The target was VapC32, a bacterial ribonuclease of the toxin-antitoxin VapC family.

Target sequence: MVLVDTSVWIDHLRSSNTTLTTLLNDGEAAIHPFIIGELACGNLKNRKEILSLLHALPHIDKADDDEILFFIEKHKLMGLGIGLIDIHLLASCKLGNAQLFTRDKRLRQAAEHLEVSIS

The starting design was a 93-residue minibinder: NLRKKERRERIKKLLQKKQDKAIKRMFKTFEEQGKDAEDPYIAKFMIEVKVLQLLKKVDNYTEEEAVEKFYQIVKDVLLIFLPEDVTEEFMKQ

Modelled complex:
């Protein structure tokens, strides 16, 4: 399973992302509650249908608050220039044995360090 | 269970080939109809997810039924963006 971050979804809906196409066709592209939330904050064309189809994808569970605080300390994720949603995605990938597909350099570097990066 | 896995993979490859062909034609049709630049990409995503859902249920269908349901997905998605007469002409091919 590959958790796909918000920027990759936006790219796919505007200009098709080849990696995401393959992941979708293979049933390996996963969604997360916070990714759905971030996409829902944007101006989506065909909003109702897009959100419905995103909910139909494989879900990766959100970590709880205590798990996130433990995860930050264990892996020393403070001060790396990544946000709380980014840390949630990393934690969900680690807990769910999933990989992260992101275009954000800092998030990708953290994912590589945690051995959860797609590449 | 191995024979079921091989059958699922065969039908998956068949539908993916048909999906690629339909999507290429769809991009051309959307351009000819003057649709917004993002519309064919949105339609492509809709088809991708609906075909994935079809493949999860593929054990319940013959190959012919699976192909029929695939073209029903394509038609349903195209009707969101295209007039009925344009969609019907697309489906005849």
């Amino acid at each position: 399973m590959v958790l796909v971050d918000t920027s990759v979804w936006i790219d796919h809906l505007r200009s098709s992302n080849t990696t995401l196409t393959t992941l979708l066709n293979d049933g390996e592209a996963a969604i997360h509650p916070f990714i759905i939330g971030e996409l829902a904050c944007g101006n989506l064309k065909n909003r109702k249908e897009i959100l419905s189809l995103l909910h139909a994808l494989p879900h990766i569970d959100k970590a709880d608050d205590d798990e996130i605080l433990f995860f930050i300390e264990k892996h020393k994720l403070m001060g790396l220039g990544i946000g709380l949603i980014d840390i949630h995605l990393l934690a969900s990938c680690k807990l769910g044995n999933a990989q992260l597909f992101t275009r954000d350099k800092r998030l990708r570097q953290a994912a590589e360090h945690l051995e959860v990066s797609i590449s | 269970n191995l024979r079921k896995k091989e059958r699922r993979e065969r039908i998956k490859k068949l539908l993916q080939k048909k999906q690629d062909k339909a999507i290429k034609r769809m991009f051309k049709t959307f351009e000819e109809q003057g649709k917004d630049a993002e519309d064919p990409y949105i339609a492509k995503f809709m088809i991708e997810v609906k075909v994935l859902q079809l493949l999860k249920k593929v054990d319940n269908y013959t190959e012919e039924e699976a192909v029929e349901k695939f073209y029903q997905i394509v038609k349903d998605v195209l009707l969101i963006f295209l007039p009925e007469d344009v969609t019907e002409e697309f489906m005849k091919q």

The site on the target combined a hydrophobic patch (W9, L13, L24, I50, L53, L57) with a polar rim that included H12, S16, T21, N25, D26, K45, N46 and E49. The binder laid its second helix across the patch, with its first and third helices at the edges. All structures and outcomes here were computed, and none was measured. Every change was made in the binder, and each mutant was compared with its parent, the best design up to that point.

## Mutant 1: V49W + F81E

Binder V49, in helix 2, lay against target L53 and L57, and binder F81, in helix 3, against target N46. Computed against the parent, the pair was strongly negative for binding.

The tryptophan touched target L53 and A56, and the glutamate hydrogen-bonded to target N46. Binder L52 reached target N25, but helix 1 lost its polar links to target N25 and D26. The bulky indole may have shifted the binder enough to break them.

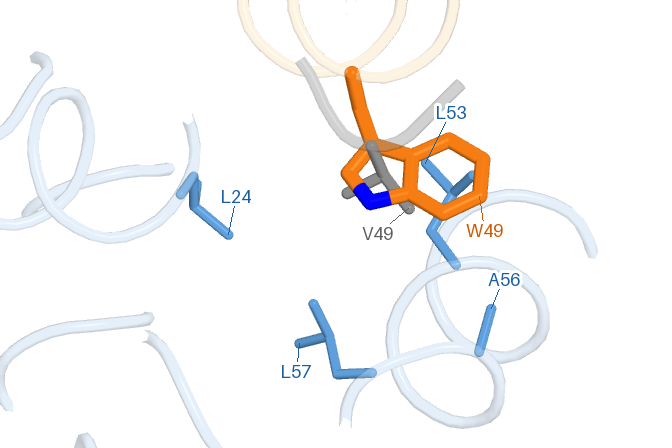
V49W beside target L24, L53, A56 and L57, with the old side chain gray, the new one orange and target residues blue. Throughout, dashed lines are the polar contacts of just the one model drawn; only those that persist from model to model count as bonds in the text.

## Mutant 2: D36N + E38I + F45Y

Binder D36, in a loop, formed a salt bridge with target K45, which binder E38 also touched. Binder F45, in helix 2, sat among target W9, H12, L13, L24, I50, L53 and L54. The modelled mutant appeared to be a far weaker binder.

It had no reliable placement on the target. Plausibly, removing acids near the lysine and pushing a hydroxyl into a greasy pocket both cost something.

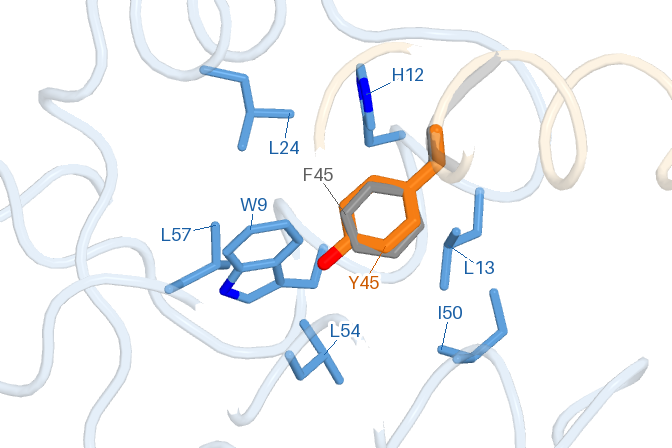
F45Y laid onto the parent's pose, among target W9, H12, L13, L24 and I50.

## Mutant 3: K12S + I42Q + F45I

Binder K12, in helix 1, paired with target D26. In helix 2, I42 rested on target K45, N46 and I50, and F45 filled the pocket. The mutant was predicted to bind much worse.

Its position was uncertain. Serine could not replace the charge, glutamine made a nonpolar contact polar, and branched isoleucine perhaps fitted the pocket poorly.

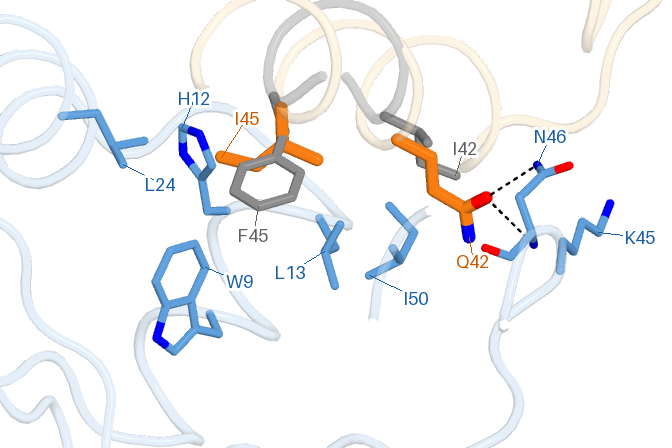
F45I and I42Q near target W9, L13, K45, N46 and I50.

## Mutant 4: F45L + M46L

Beside the pocket residue F45, binder M46 stretched across target N46, E49 and L53. With both replaced by leucine, the predicted interaction was severely undermined.

No dependable pose emerged. Since both positions remained hydrophobic, shape was the likely issue: leucine is shorter than either original and forks close to the backbone.

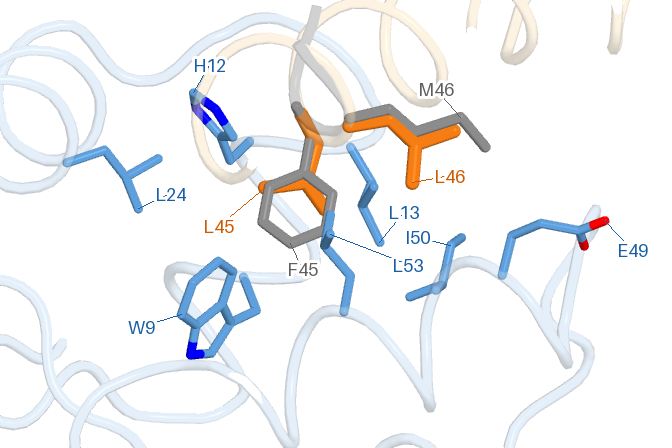
F45L and M46L near target W9, L13, E49, I50 and L53.

## Mutant 5: K12H + D36W + E48V

Binder K12 and D36 made salt bridges to target D26 and K45, respectively. Binder E48, in helix 2, hydrogen-bonded to target H12 and touched target L24. Predicted binding strength fell far below the parent's.

The complex could not be modelled with confidence. Stripping polar anchors from separate parts of the rim may have left the binder poorly oriented.

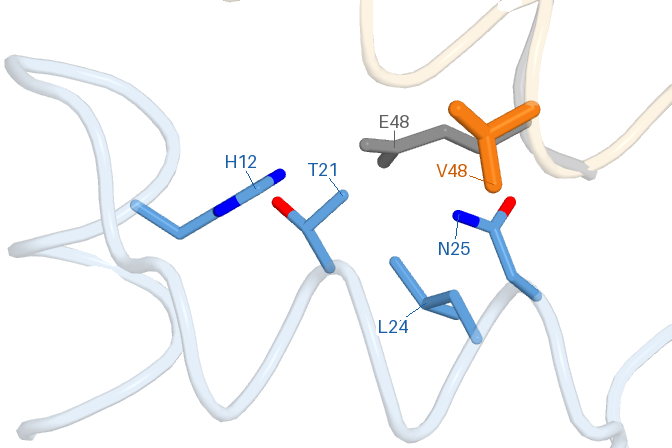
E48V near target H12, T21, L24 and N25.

## Mutant 6: K44Q + K50R

In helix 2, binder K44 hydrogen-bonded to target S16 and T21, while K50 paired with target E49 and leaned on target L53. For predicted binding, the combination was highly detrimental.

The glutamine only grazed its old partners, the arginine made no salt bridge, and binder F45 lost target I50. Keeping a charge evidently did not guarantee keeping its geometry, though neither change could be blamed individually.

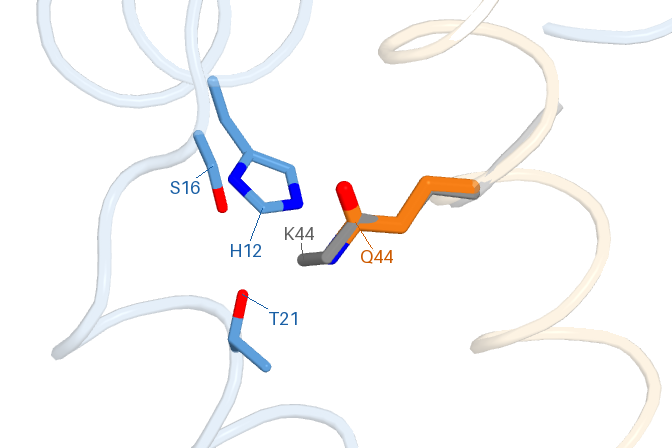
K44Q near target H12, S16 and T21.

## Mutant 7: I42F + E48K

Binder I42 nestled against target K45, N46 and I50, and binder E48 bonded to target H12. Relative to the parent, the computed effect on binding was sharply negative.

No trustworthy arrangement was found. The ring may have been too large for the isoleucine's niche, and lysine could not accept a hydrogen bond as glutamate could.

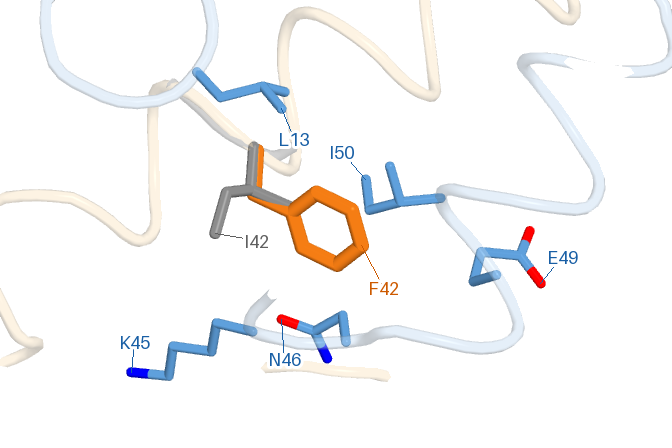
I42F laid onto the parent's pose, near target L13, K45, N46 and I50.

## Mutant 8: I42A + K50R + F81Y

Binder I42 and F81 both touched target N46, with I42 also covering target K45 and I50. Binder K50 paired with target E49. In the modelled complex, this mutant seemed a much weaker binder.

The tyrosine added a hydrogen bond to target N46, but the alanine and arginine hardly reached the target. Binder Q19, E38 and F45 lost target N25, K45 and L53, respectively. The new bond probably could not offset the looser packing.

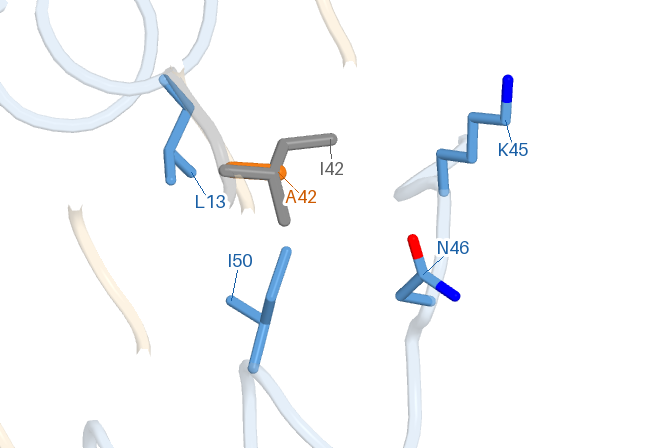
I42A near target L13, K45, N46 and I50.

## Mutant 9: E48V + F81H

Binder E48 bonded to target H12 and lay on target L24, while binder F81 covered target N46. The mutant was expected to bind considerably worse.

Valine kept the leucine contact without the hydrogen bond, and histidine merely brushed target N46. Binder K44 packed against target T21 but lost its bond to target S16. This suggested that nonpolar contact alone was a poor substitute along this rim.

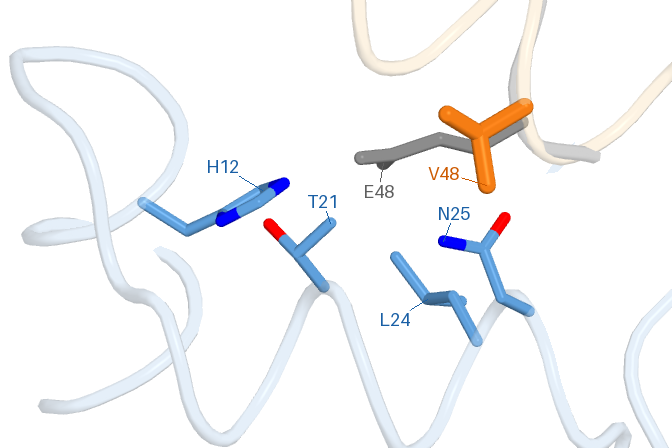
E48V near target H12, T21, L24 and N25.

## Mutant 10: K12A + Q16L + F45L

In helix 1, binder K12 paired with target D26, and Q16 hydrogen-bonded to the backbone of target N25. Binder F45 occupied the pocket. Together, the changes greatly undermined the computed interaction.

The binder found no convincing position. Losing the salt bridge or reshaping the pocket residue could have been responsible, so little could be inferred about Q16L.

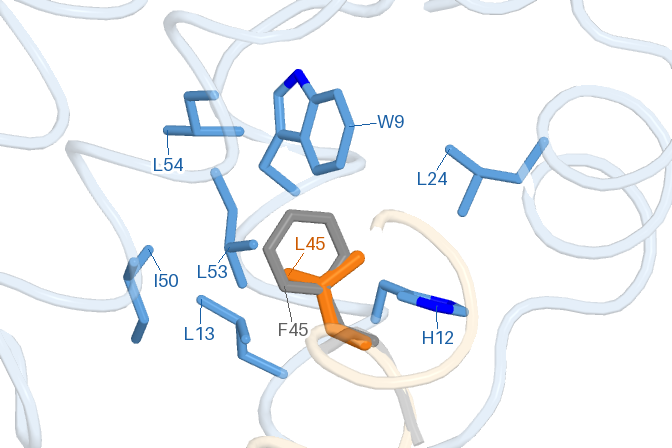
F45L among target W9, H12, L13, L24 and I50.

## Mutant 11: F45L + K56R + I80D

Binder F45 was central, whereas K56 in helix 2 and I80 in helix 3 only skimmed target A56 and N46, respectively. Modelled binding strength was far lower than the parent's.

The pose was again unreliable. F45L, recurring with different companions, was the natural suspect, although an aspartate at position 80 might also have destabilized the binder's own helix.

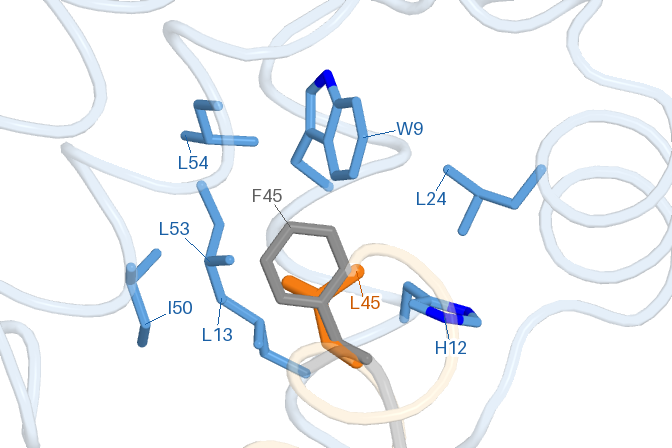
F45L among target W9, L13, I50, L53 and L54.

## Mutant 12: Q16L + Q53L

Binder Q16 bonded to the backbone of target N25, and binder Q53, in helix 2, made only glancing contact with target L53 and A56. The pair was highly beneficial for predicted binding, and this mutant became the parent.

Binder L16 now rested on target N25, and binder L53 on target A56. Leucine favors helices and is easier to bury than glutamine, so it may have extended the nonpolar interface at both places. The contribution of each remained unresolved.

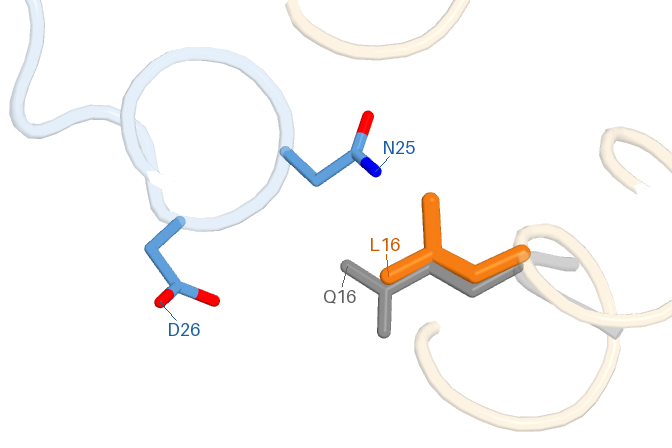
Q16L beside target N25 and D26.

## Mutant 13: K44Y + M46F + K50Y

Binder K44 bonded to target S16 and T21, binder M46 spanned target N46, E49 and L53, and binder K50 paired with target E49. Computed against the new parent, the result was strongly negative for binding.

No credible pose remained. Rigid rings in place of flexible chains probably crowded the face of helix 2.

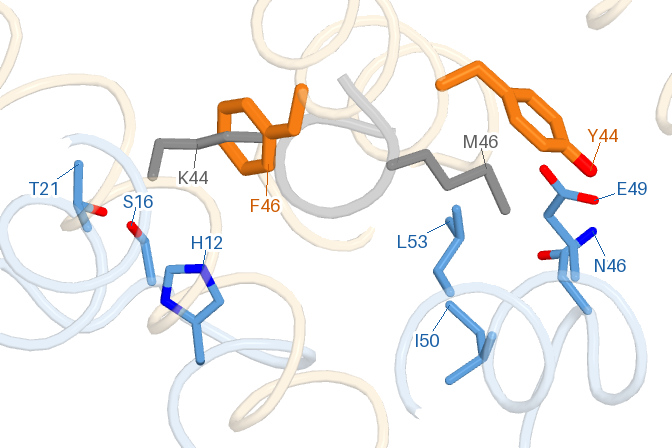
K44Y and M46F laid onto the parent's pose, near target S16, T21, N46, E49 and L53.

## Mutant 14: L16F + D36W

Binder L16 lay on target N25, and binder D36 paired with target K45. The modelled mutant looked a far weaker binder.

Phenylalanine kept the contact with target N25, but tryptophan found no lasting partner. Target I50 gained contact with binder I42 and lost it with binder F45. The missing salt bridge was the most visible explanation, though L16F could have contributed.

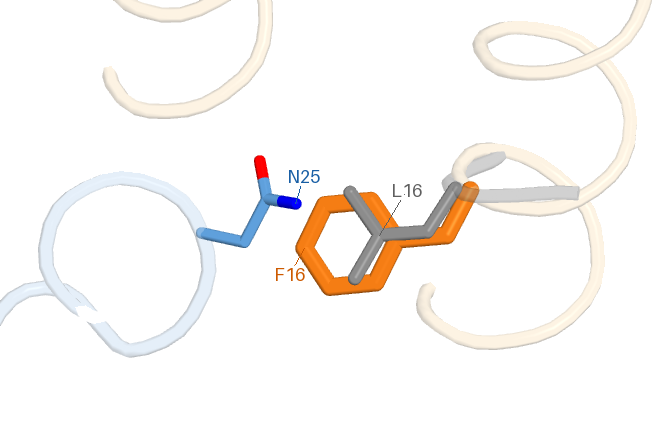
L16F beside target N25.

## Mutant 15: Y41M + E48G + K50N

In helix 2, binder Y41 covered target R14, S15 and S16, and E48 bonded to target H12 and T21 while touching target L24. Binder K50 paired with target E49. The mutant was predicted to bind far worse.

Methionine settled on target L13, R14 and S15, but glycine made no stable contact and asparagine scarcely any. Binder Q19, K44 and F45 lost target N25, T21 and I50, respectively. Glycine likely weakened the helix as well as removing hydrogen bonds.

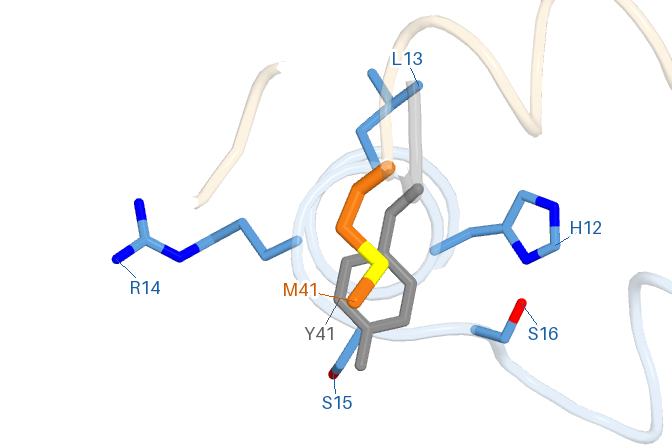
Y41M near target H12, L13, R14, S15 and S16.

## Mutant 16: D36N + F45W + F81H

Binder D36 paired with target K45, binder F45 filled the pocket, and binder F81 touched target N46. These changes badly undermined the predicted interaction.

The placement was too uncertain to interpret. Tryptophan may have overfilled the pocket, but both other changes had also appeared in poorly performing mutants.

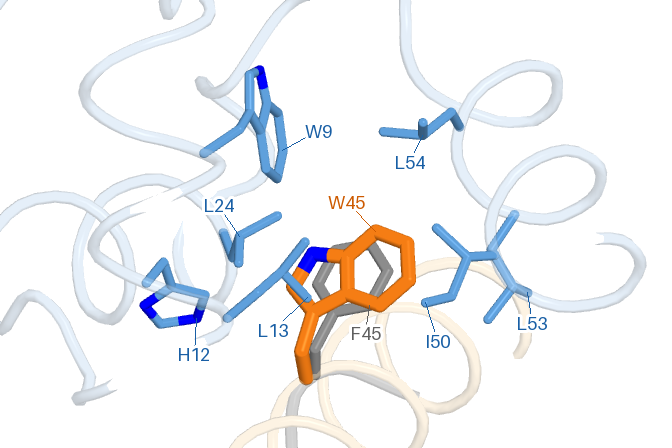
F45W among target W9, H12, L13, L24 and I50.

## Mutant 17: K44Q + F45M + L52A

Binder K44 bonded to target S16 and T21, binder F45 sat in the pocket, and binder L52, in helix 2, touched target G27. Predicted binding strength was higher than the parent's, and all three changes were carried forward.

Glutamine kept the bond to target S16, methionine lay against target W9, H12, L13 and I50, and alanine just brushed target L24. Binder Y41, I42 and E48 gained packing on target L13, I50 and T21, respectively. Binder E48 left target L24, and binder K50 lost its salt bridge.

Long, unbranched methionine may have adapted to the pocket where leucine, isoleucine and larger rings could not, letting the helix settle differently. No change was isolated, but K44Q, also present in mutant 6, was evidently tolerable in this setting.

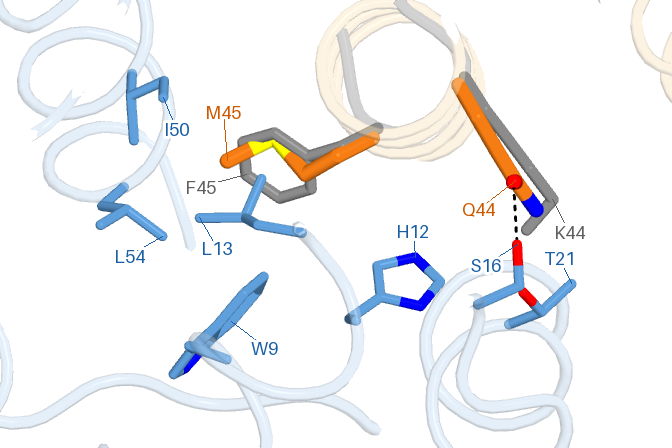
F45M and K44Q near target W9, H12, L13, S16, T21 and I50.

## Mutant 18: K50E + A52Q

Binder K50 now simply leaned on target L53, and binder A52 made slight contact with target L24. The pair was detrimental to predicted binding.

Glutamate kept the contact with target L53. Glutamine touched target L24 and G27 and hydrogen-bonded to the backbone of target A29, while binder E48 regained target L24. These added contacts did not explain the decline, though repulsion between the new glutamate and target E49 might have.

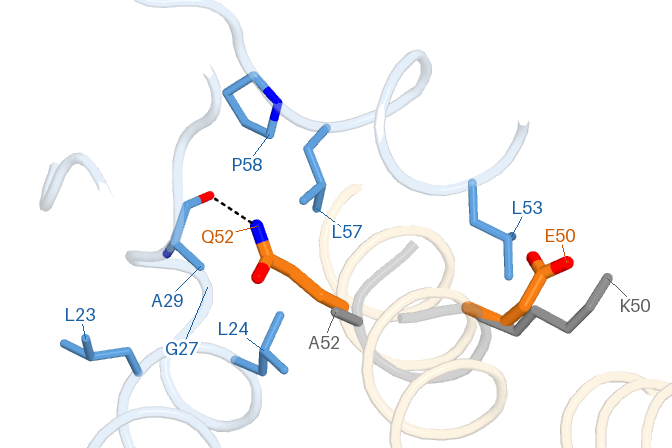
A52Q and K50E near target L24, G27, A29 and L53.

## The resulting design

The best design was mutant 17, carrying Q16L + K44Q + F45M + L52A + Q53L. It was predicted to bind far better than the start, with a confidently modelled interface.

Final sequence: NLRKKERRERIKKLLLKKQDKAIKRMFKTFEEQGKDAEDPYIAQMMIEVKVALLLKKVDNYTEEEAVEKFYQIVKDVLLIFLPEDVTEEFMKQ

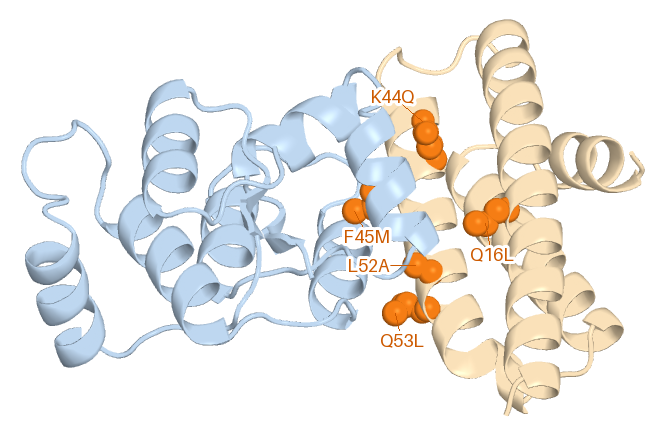
The whole final complex, with the target pale blue, the binder pale orange and side chains that differ from the start as orange spheres.

## What the target wanted

The predictions favored a closely fitted hydrophobic face on binder helix 2. Position 45 suited methionine or phenylalanine in the pocket around target W9, L13 and I50, supported by binder Y41, I42, M46 and V49. At the edges, the best design had leucines at binder positions 16 and 53, a small residue at 52, and binder F81 against target N46.

Around that core, they favored complementary polar groups: binder K12 for target D26, Q19 for target N25, D36 and D39 for target K45, glutamine or lysine at 44 for target S16, and E48 for target H12 and T21. Every mutant replacing binder K50 fared worse, although its salt bridge proved dispensable.

Because changes always came in groups, the cautions were inferences. The predictions disfavored leucine, isoleucine, tyrosine or tryptophan at binder position 45, bulky rings at 42, 46 or 49, a small or polar residue at 42, and removal of the acids at 36 and 48.